The target is a type II toxin-antitoxin system RelE/ParE family toxin from Verrucomicrobiota.

Target sequence: MIRVLLSERIKKTAGKLPPDVREKASQAIADVGPAFGDPHQHRGLGLRKLARRSYEVRVHLQWRVVFIYDGKTLIAYDVMNHDEVLLWLRGQRK

Starting minibinder sequence: QEEEEEEEEFEGEESRASAKRRMRRQLRRFLRQFKAYKRNGGDDEEVDDILTLIRWFLDSFGGTYELDEDERQELREFMREVEEVRRQ

Structure prediction before any mutation:
């Protein structure tokens, strides 16, 4: 089971989310820890690699939980819509 | 277990019975994960963040579905189990 943490950023976002999105995000984040590193479970969860150190899980049609992976810890960074994920990825590539 | 890759088939109109089954399933998963972290010596930060996820889930579920007294009692008992595990 990989170590999973919440960023301070996602904690602030959570209070602003629609209840059904927050519920699904909490489920998704909890499910990623046991499943991380198993390709079969990744497909079942909709866990996708976005970049070298970034992953996402779709928690709703337009909402994603974005993670940063540092090799030991998976940090749930924020909940974003599709367009925000794309902008975030551009910022990370520099 | 219900994590056999099958998400709740479609997100349209979920029945109350289906929502309650999903709630119970996820509460069992939270408790299992919490016990595993405690047993394996997980640090306080991991434990606190799992508790935060449980709170997000319960607050959101209660806000979406008006719970009856039996369901509220079930949640109180769940939280009591979580507290017992935390104190170990």
């Amino acid at each position: 089971m990989i170590r999973v943490l919440l960023s301070e950023r996602i904690k602030k976002t959570a209070g602003k989310l629609p209840p059904d999105v927050r519920e699904k995000a909490s489920q998704a984040i909890a499910d990623v820890g046991p499943a991380f590193g198993d390709p079969h479970q990744h497909r079942g969860l909709g866990l996708r690699k976005l970049a070298r150190r970034s992953y996402e899980v779709r928690v709703h049609l337009q909402w994603r939980v974005v993670f940063i992976y540092d090799g030991k810890t998976l940090i749930a960074y924020d909940v974003m819509n599709h367009d925000e994920v794309l902008l975030w990825l551009r910022g990370q590539r520099k | 277990q219900e994590e056999e890759e099958e998400e709740e088939e479609f997100e349209g109109e979920e029945s109350r019975a289906s929502a309650k089954r999903r709630m119970r399933r996820q509460l069992r998963r939270f408790l299992r994960q919490f016990k595993a972290y405690k047993r394996n010596g997980g640090d306080d930060e991991e434990v606190d963040d799992i508790l935060t996820l449980i709170r997000w889930f319960l607050d959101s579920f209660g806000g979406t579905y008006e719970l009856d007294e039996d369901e509220r009692q079930e949640l109180r008992e769940f939280m009591r189990e979580v507290e017992e595990v935390r104190r170990q």

All structures and effects on binding described here are computed predictions, plausible but not measured.

## Mutant 1: p.Gln26Arg

Gln26, in the binder's first helix, rests against target Gln27 and is changed to arginine. The predicted outcome for binding is essentially no change, so the starting design remains the running best. Arginine touches the same target residue, and its added charge apparently finds no steady partner.

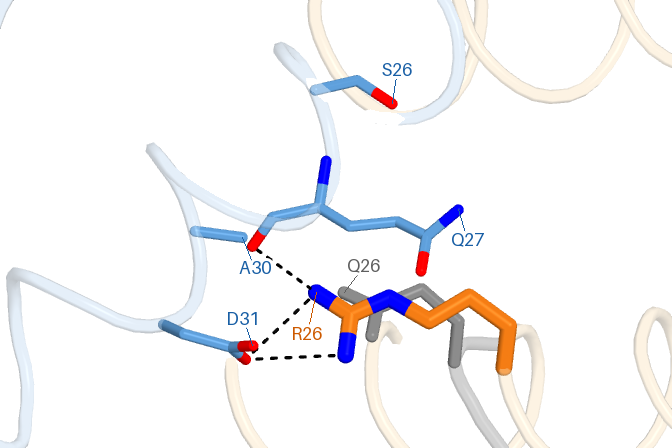
Binder p.Gln26Arg, with the old side chain in gray, the new one in orange, and target Ser26, Gln27, Ala30 and Asp31 in blue. In every panel, a dashed line is a polar contact in that particular model; some don't hold up in repeat predictions, and the text doesn't count them.

## Mutant 2: p.Phe57Ala

Phe57, in the binder's second helix, lies against target Glu23 and Gln27. If it is cut back to alanine, the binder is expected to bind about as strongly, and the mutation is not kept. Alanine only grazes target Glu23 and Ser26, but binder Gln26 gains a hydrogen bond to that glutamate, which may offset the lost packing.

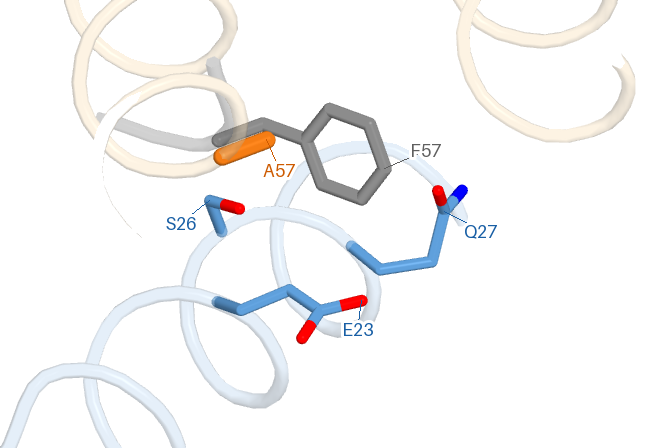
Binder p.Phe57Ala beside target Glu23, Ser26 and Gln27.

## Mutant 3: p.Glu5Asn

Binder Glu5 sits in a loop and has no lasting contact with the target. The p.Glu5Asn form is predicted to grip about as tightly and is set aside. Asparagine finds no partner either, suggesting that the negative charge here matters little.

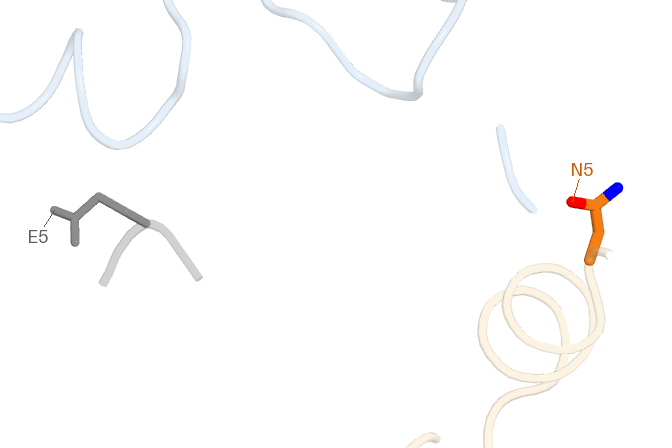
Binder p.Glu5Asn, with the old binder overlaid on the new pose and no target residue close enough to draw.

## Mutant 4: p.Glu5His

The same unengaged binder glutamate now becomes histidine. Relative to the running best, this makes the modelled interaction neither stronger nor weaker, and Glu5 stays. The ring also makes no steady contact, probably because the position is too far from the target.

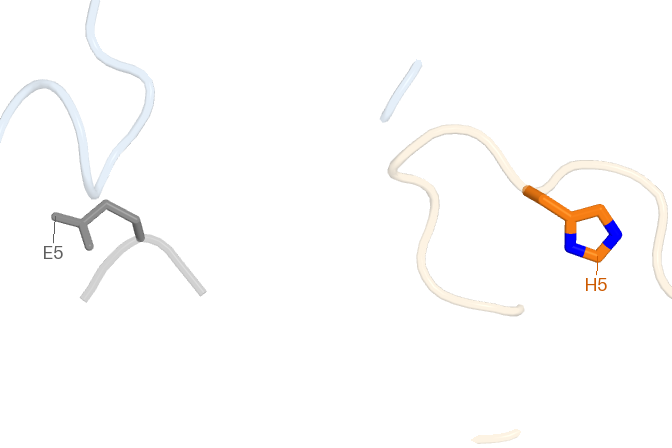
Binder p.Glu5His, with the old binder superimposed on the new pose and no target residue within drawing range.

## Mutant 5: p.Leu53Val

Leu53, in the binder's second helix, nestles among target Leu6, Ser26, Ile29 and Ala30, and is shortened to valine. The predicted outcome is an improvement, and this mutant becomes the running best.

Valine keeps these contacts except for Ala30. Binder Phe61 now meets target Glu23, while binder Phe30 and Trp56 lose touch with target Ser26. A smaller hydrophobic side chain may let the helix settle more comfortably onto this largely nonpolar patch.

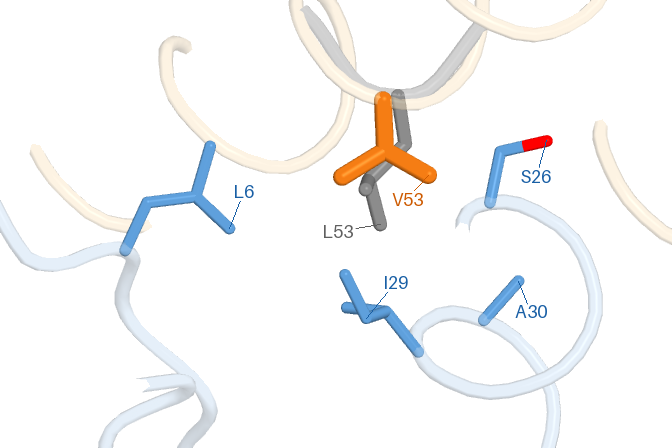
Binder p.Leu53Val among target Leu6, Ser26, Ile29 and Ala30.

## Mutant 6: p.Glu46Lys

Glu46, in the binder's second helix, lies along target Arg3 and hydrogen-bonds to the backbone of target Val4. If it becomes lysine, the binder is predicted to bind far less strongly, so Glu46 stays.

Lysine still touches Arg3, but loses the backbone bond and brings positive charges together, a likely source of repulsion. Binder Gln33 also loses its hydrogen bond to target Ala30 and its contact with target Pro34, and binder Phe57 leaves target Gln27.

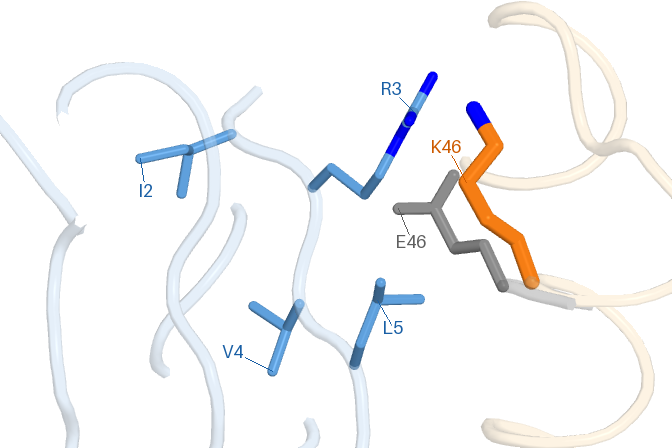
Binder p.Glu46Lys beside target Ile2, Arg3, Val4 and Leu5.

## Mutant 7: p.Glu46Asp

Aspartate preserves the charge of binder Glu46 but shortens the side chain that reaches target Arg3 and Val4. This form is expected to grip less tightly and is dropped. Asp46 forms a salt bridge with Arg3, but binder Glu45 loses its own, and the bond to the Val4 backbone disappears. Glutamate's reach therefore seems to matter along with its charge.

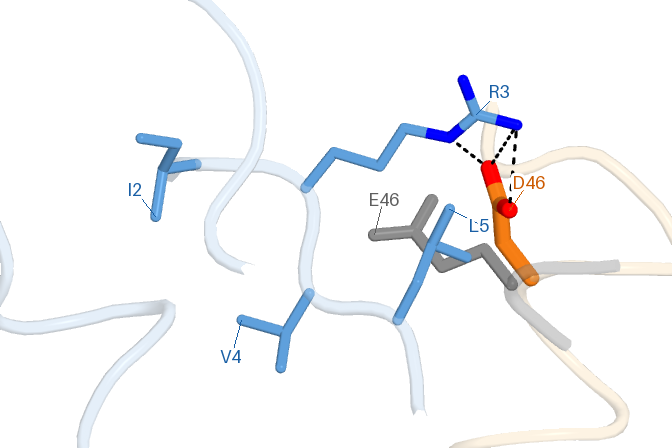
Binder p.Glu46Asp beside target Ile2, Arg3, Val4 and Leu5.

## Mutant 8: p.Glu45Asp

Next door in the binder helix, Glu45 forms a salt bridge with target Arg3 and touches target Leu5. Relative to the running best, p.Glu45Asp leaves the predicted interaction about the same and is not adopted. Aspartate only brushes those residues, and binder Phe61 loses contact with target Glu23. The neighboring binder acids may be enough to hold Arg3.

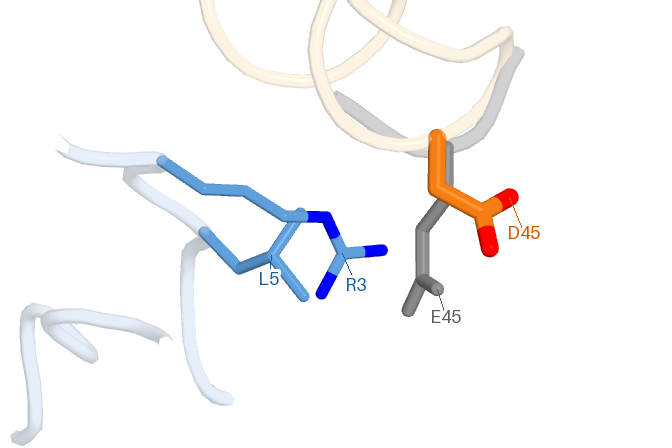
Binder p.Glu45Asp near target Arg3 and Leu5.

## Mutant 9: p.Gln26Tyr

Binder Gln26, still resting on target Gln27, is changed to tyrosine. The computed outcome is a decline in binding, and glutamine stays. Tyrosine retains that contact and hydrogen-bonds to target Asp31, but binder Gln33 leaves target Pro34 and binder Glu46 loses its bond to target Val4. The local gain may come at the expense of fit elsewhere.

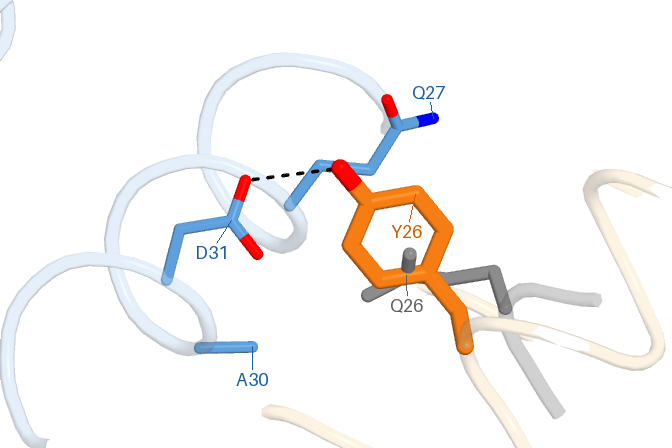
Binder p.Gln26Tyr facing target Gln27, Ala30 and Asp31.

## Mutant 10: p.Asp49Pro

Asp49, in the binder's second helix, touches target Leu5 and Leu6, hydrogen-bonds to the Leu6 backbone and forms a salt bridge with target Lys11. With proline here, the binder is predicted to bind much less strongly, and the mutation is rejected.

Proline touches the leucines but supplies neither polar interaction. The binder also moves on the target, separating binder Asp43 from its salt bridge with target Arg3 and binder Glu45 from target Leu5. Proline's tendency to distort helices probably compounds the loss of the carboxylate.

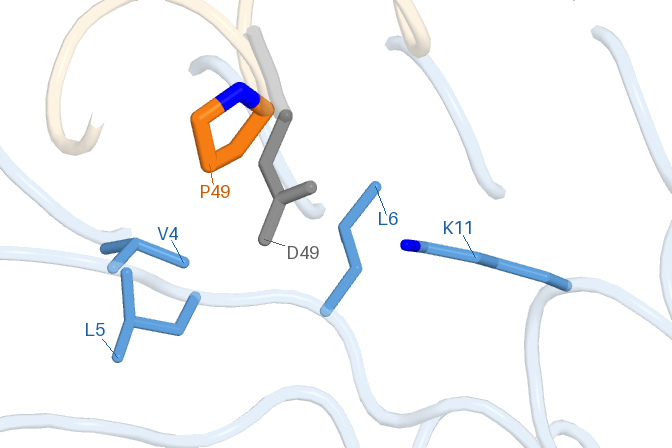
Binder p.Asp49Pro beside target Val4, Leu5, Leu6 and Lys11.

## Mutant 11: p.Asp43Asn

Asp43, in the loop between the binder's helices, makes a salt bridge with target Arg3. The p.Asp43Asn form grips less tightly in the prediction and is discarded. Asparagine has no steady target contact, and binder Glu46 trades its bond to the target Val4 backbone for a salt bridge with Arg3. Since asparagine is close to aspartate in size, the missing charge is the likely cause.

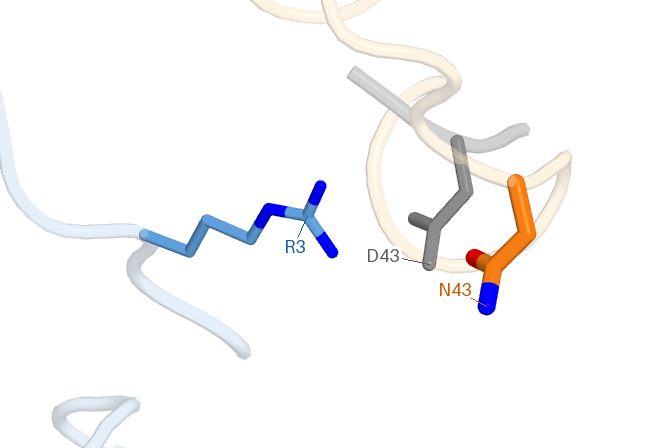
Binder p.Asp43Asn near target Arg3.

## Mutant 12: p.Ala36Gln

Ala36, in the binder's first helix, touches target Met1. Relative to the running best, p.Ala36Gln makes the computed interaction neither stronger nor weaker, so alanine remains. Glutamine also touches Met1, while binder Gln33 loses its bond to target Ala30 and its contact with target Pro34, and binder Phe61 leaves target Glu23. The longer side chain seems tolerated but finds no new partner.

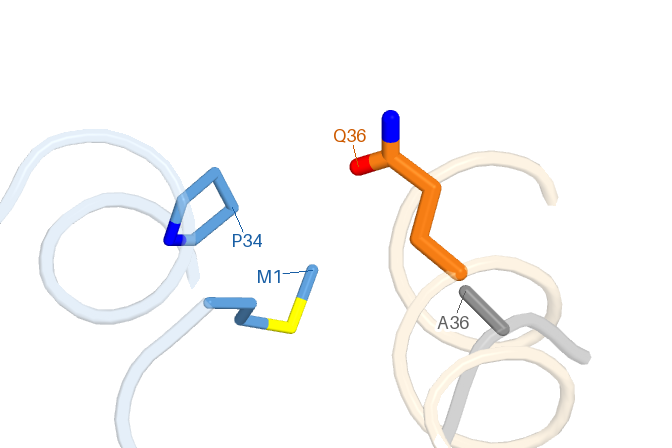
Binder p.Ala36Gln near target Met1 and Pro34.

## Mutant 13: p.Asp49Val

Binder Asp49, the partner of target Lys11 and the target Leu6 backbone, is changed to valine. Predicted binding declines, and aspartate is retained. Valine leans on target Leu5 and Leu6 but cannot make the polar links. Binder Glu46 also loses its bond to target Val4, and binder Val53 leaves target Leu6. As with proline, nonpolar contact appears to be a poor substitute for the carboxylate.

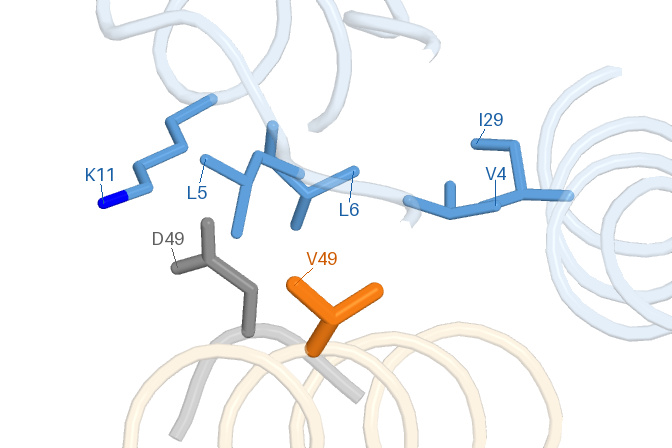
Binder p.Asp49Val with target Val4, Leu5, Leu6, Lys11 and Ile29.

## Mutant 14: p.Phe61Val

Phe61, in the binder's second helix, rests against target Glu23. If it becomes valine, the binder is expected to bind more strongly. This mutant is the new running best, carrying p.Leu53Val + p.Phe61Val.

Valine still touches Glu23, which gains a hydrogen bond from binder Tyr65 and loses its salt bridge with binder Arg22. Binder Phe30 regains target Ser26, while binder Gln33 leaves target Pro34. Removing the bulky ring may allow a better arrangement around the target glutamate.

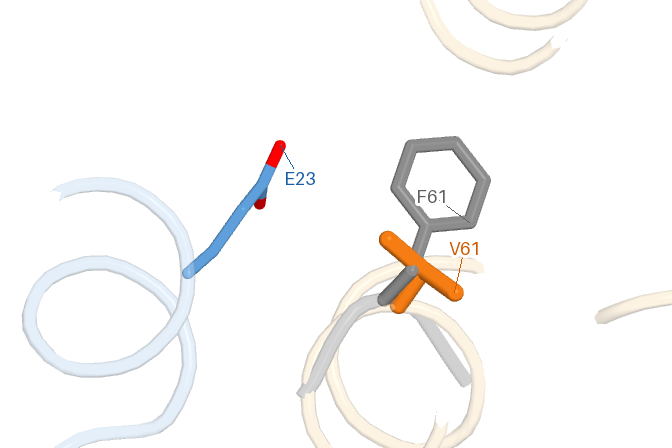
Binder p.Phe61Val beside target Glu23.

## Mutant 15: p.Asp43Pro

Proline now replaces binder Asp43, the loop residue paired with target Arg3. This form is predicted to grip far less tightly and is not kept. Proline hardly reaches Arg3, binder Glu45 loses its salt bridge there too, and binder Asp49 leaves target Leu5, although binder Arg22 pairs with target Glu23 again. Losing the charge probably hurts as it does with asparagine, and a stiffer loop may add to the cost.

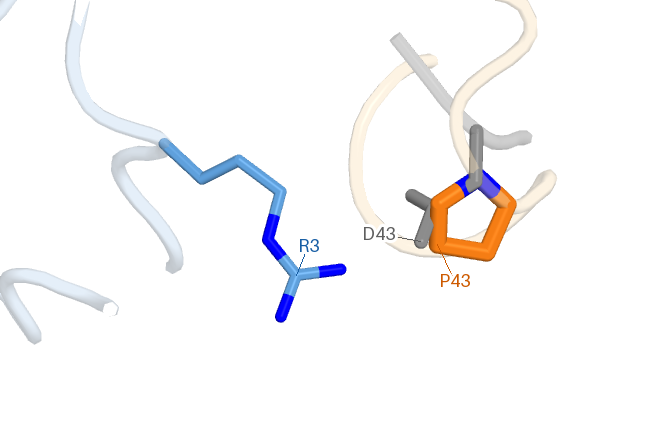
Binder p.Asp43Pro near target Arg3.

## Mutant 16: p.Gln26Arg

In the current binder, Gln26 only skims target Glu23 and Gln27. Relative to this running best, p.Gln26Arg makes the predicted interaction weaker and is dropped. Arginine contacts Gln27 and forms a salt bridge with target Asp31, while binder Glu11 gains one with target Lys24. These gains do not explain the decline. The same mutation is neutral in the starting design, so its effect appears to depend on the surrounding sequence.

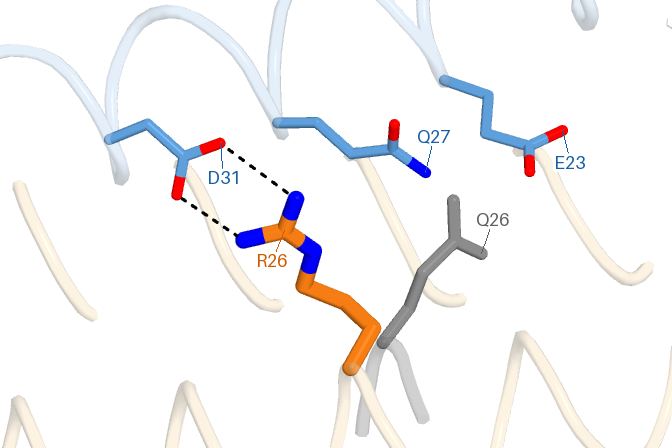
Binder p.Gln26Arg facing target Glu23, Gln27 and Asp31.

## Mutant 17: p.Val53Leu

Binder Val53, seated against target Leu6, Ser26 and Ile29, is changed back to leucine. The modelled outcome is a decline in binding, so valine stays.

Leucine reaches target Ala30 again. Binder Arg22 regains target Glu23, binder Trp56 regains target Ser26, and binder Ser60 bonds to the backbone of target Pro19, but binder Val61 leaves Glu23. Valine is favored with either residue at binder position 61, suggesting that fit matters more here than added contacts.

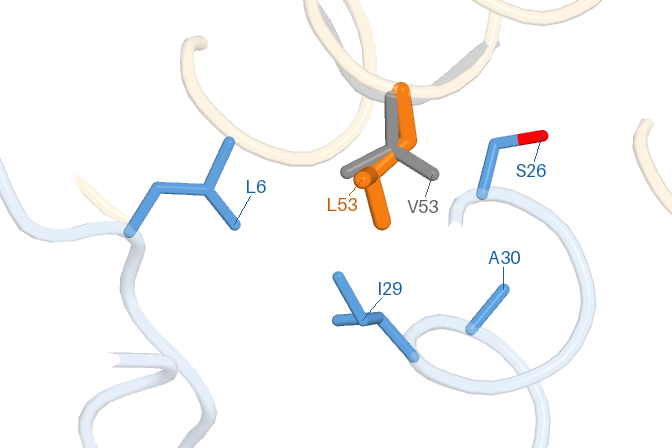
Binder p.Val53Leu among target Leu6, Ser26, Ile29 and Ala30.

## Mutant 18: p.Tyr37Leu

Tyr37, in the binder's first helix, lies against target Met1. With leucine in its place, the binder is predicted to bind about as strongly, and the running best is unchanged. Leucine makes no lasting target contact, and binder Glu46 loses its bond to the target Val4 backbone. Neither lost interaction seems indispensable in this setting.

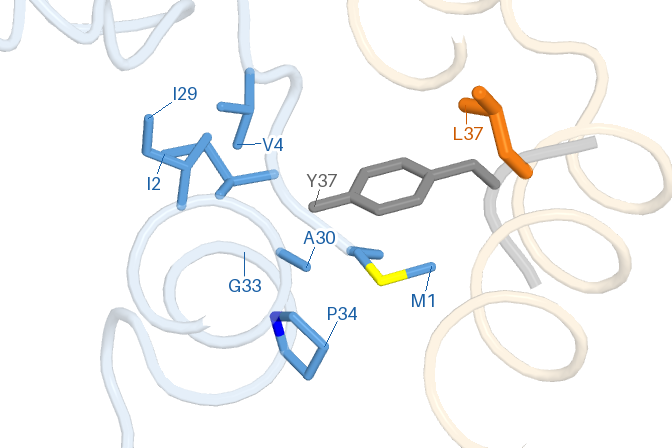
Binder p.Tyr37Leu with target Met1, Ile2, Val4, Ile29, Ala30, Gly33 and Pro34.

## Mutant 19: p.Gln26Leu

Leucine replaces binder Gln26, which lightly brushes target Glu23 and Gln27. This form is expected to grip less tightly and is set aside. Leucine settles against Gln27, but Glu23 loses both its contact with binder Val61 and its hydrogen bond with binder Tyr65. Those losses may contribute, though no single lost contact explains all the results at this position.

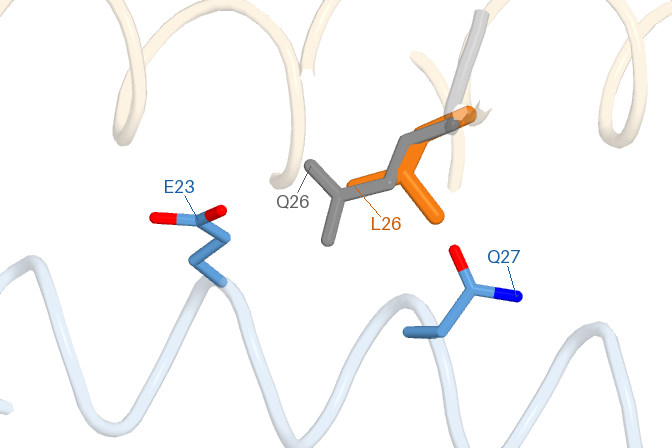
Binder p.Gln26Leu facing target Glu23 and Gln27.

## What the target wants from a binder

The best design overall carries p.Leu53Val + p.Phe61Val and is predicted to bind more strongly than the start, with a confidently modelled interface.

Final sequence: QEEEEEEEEFEGEESRASAKRRMRRQLRRFLRQFKAYKRNGGDDEEVDDILTVIRWFLDSVGGTYELDEDERQELREFMREVEEVRRQ

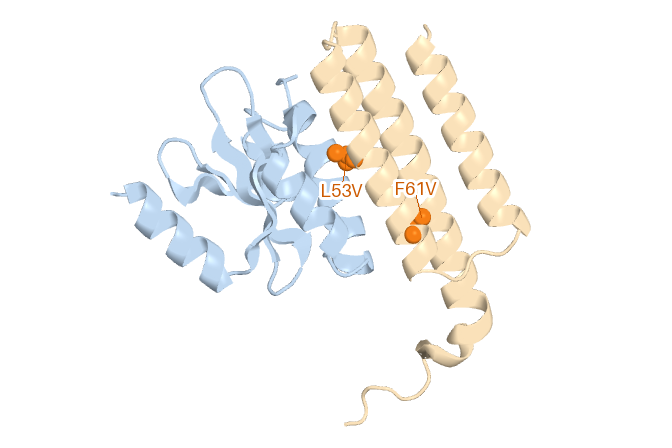
The final complex, with the target in pale blue, the binder in pale orange and the side chains from p.Leu53Val + p.Phe61Val as orange spheres.

The predictions favor acidic binder residues facing the target's N-terminal segment. Asp43 pairs with target Arg3, Glu46 reaches the backbone of target Val4, and Asp49 links the target Leu6 backbone with target Lys11. Glu45 assists at Arg3 and tolerates shortening, whereas Glu46 does not.

Against the target's helical surface, the predictions prefer compact hydrophobic side chains at binder positions 53 and 61, with valine outperforming leucine and phenylalanine respectively. Binder Phe30 and Trp56 provide further packing, and Arg29, Gln33, Ser60 and Tyr65 add polar contacts, although no mutant tests them. Binder positions 5, 36, 37 and 57 accept the substitutions tried without predicted benefit.

The predictions most strongly disfavor proline at binder position 43 or 49 and lysine at 46, beside target Arg3. They also argue against the other uncharged replacements tried at 43 and 49. At binder position 26 they favor keeping glutamine, since arginine, tyrosine and leucine bring no improvement even when they add contacts.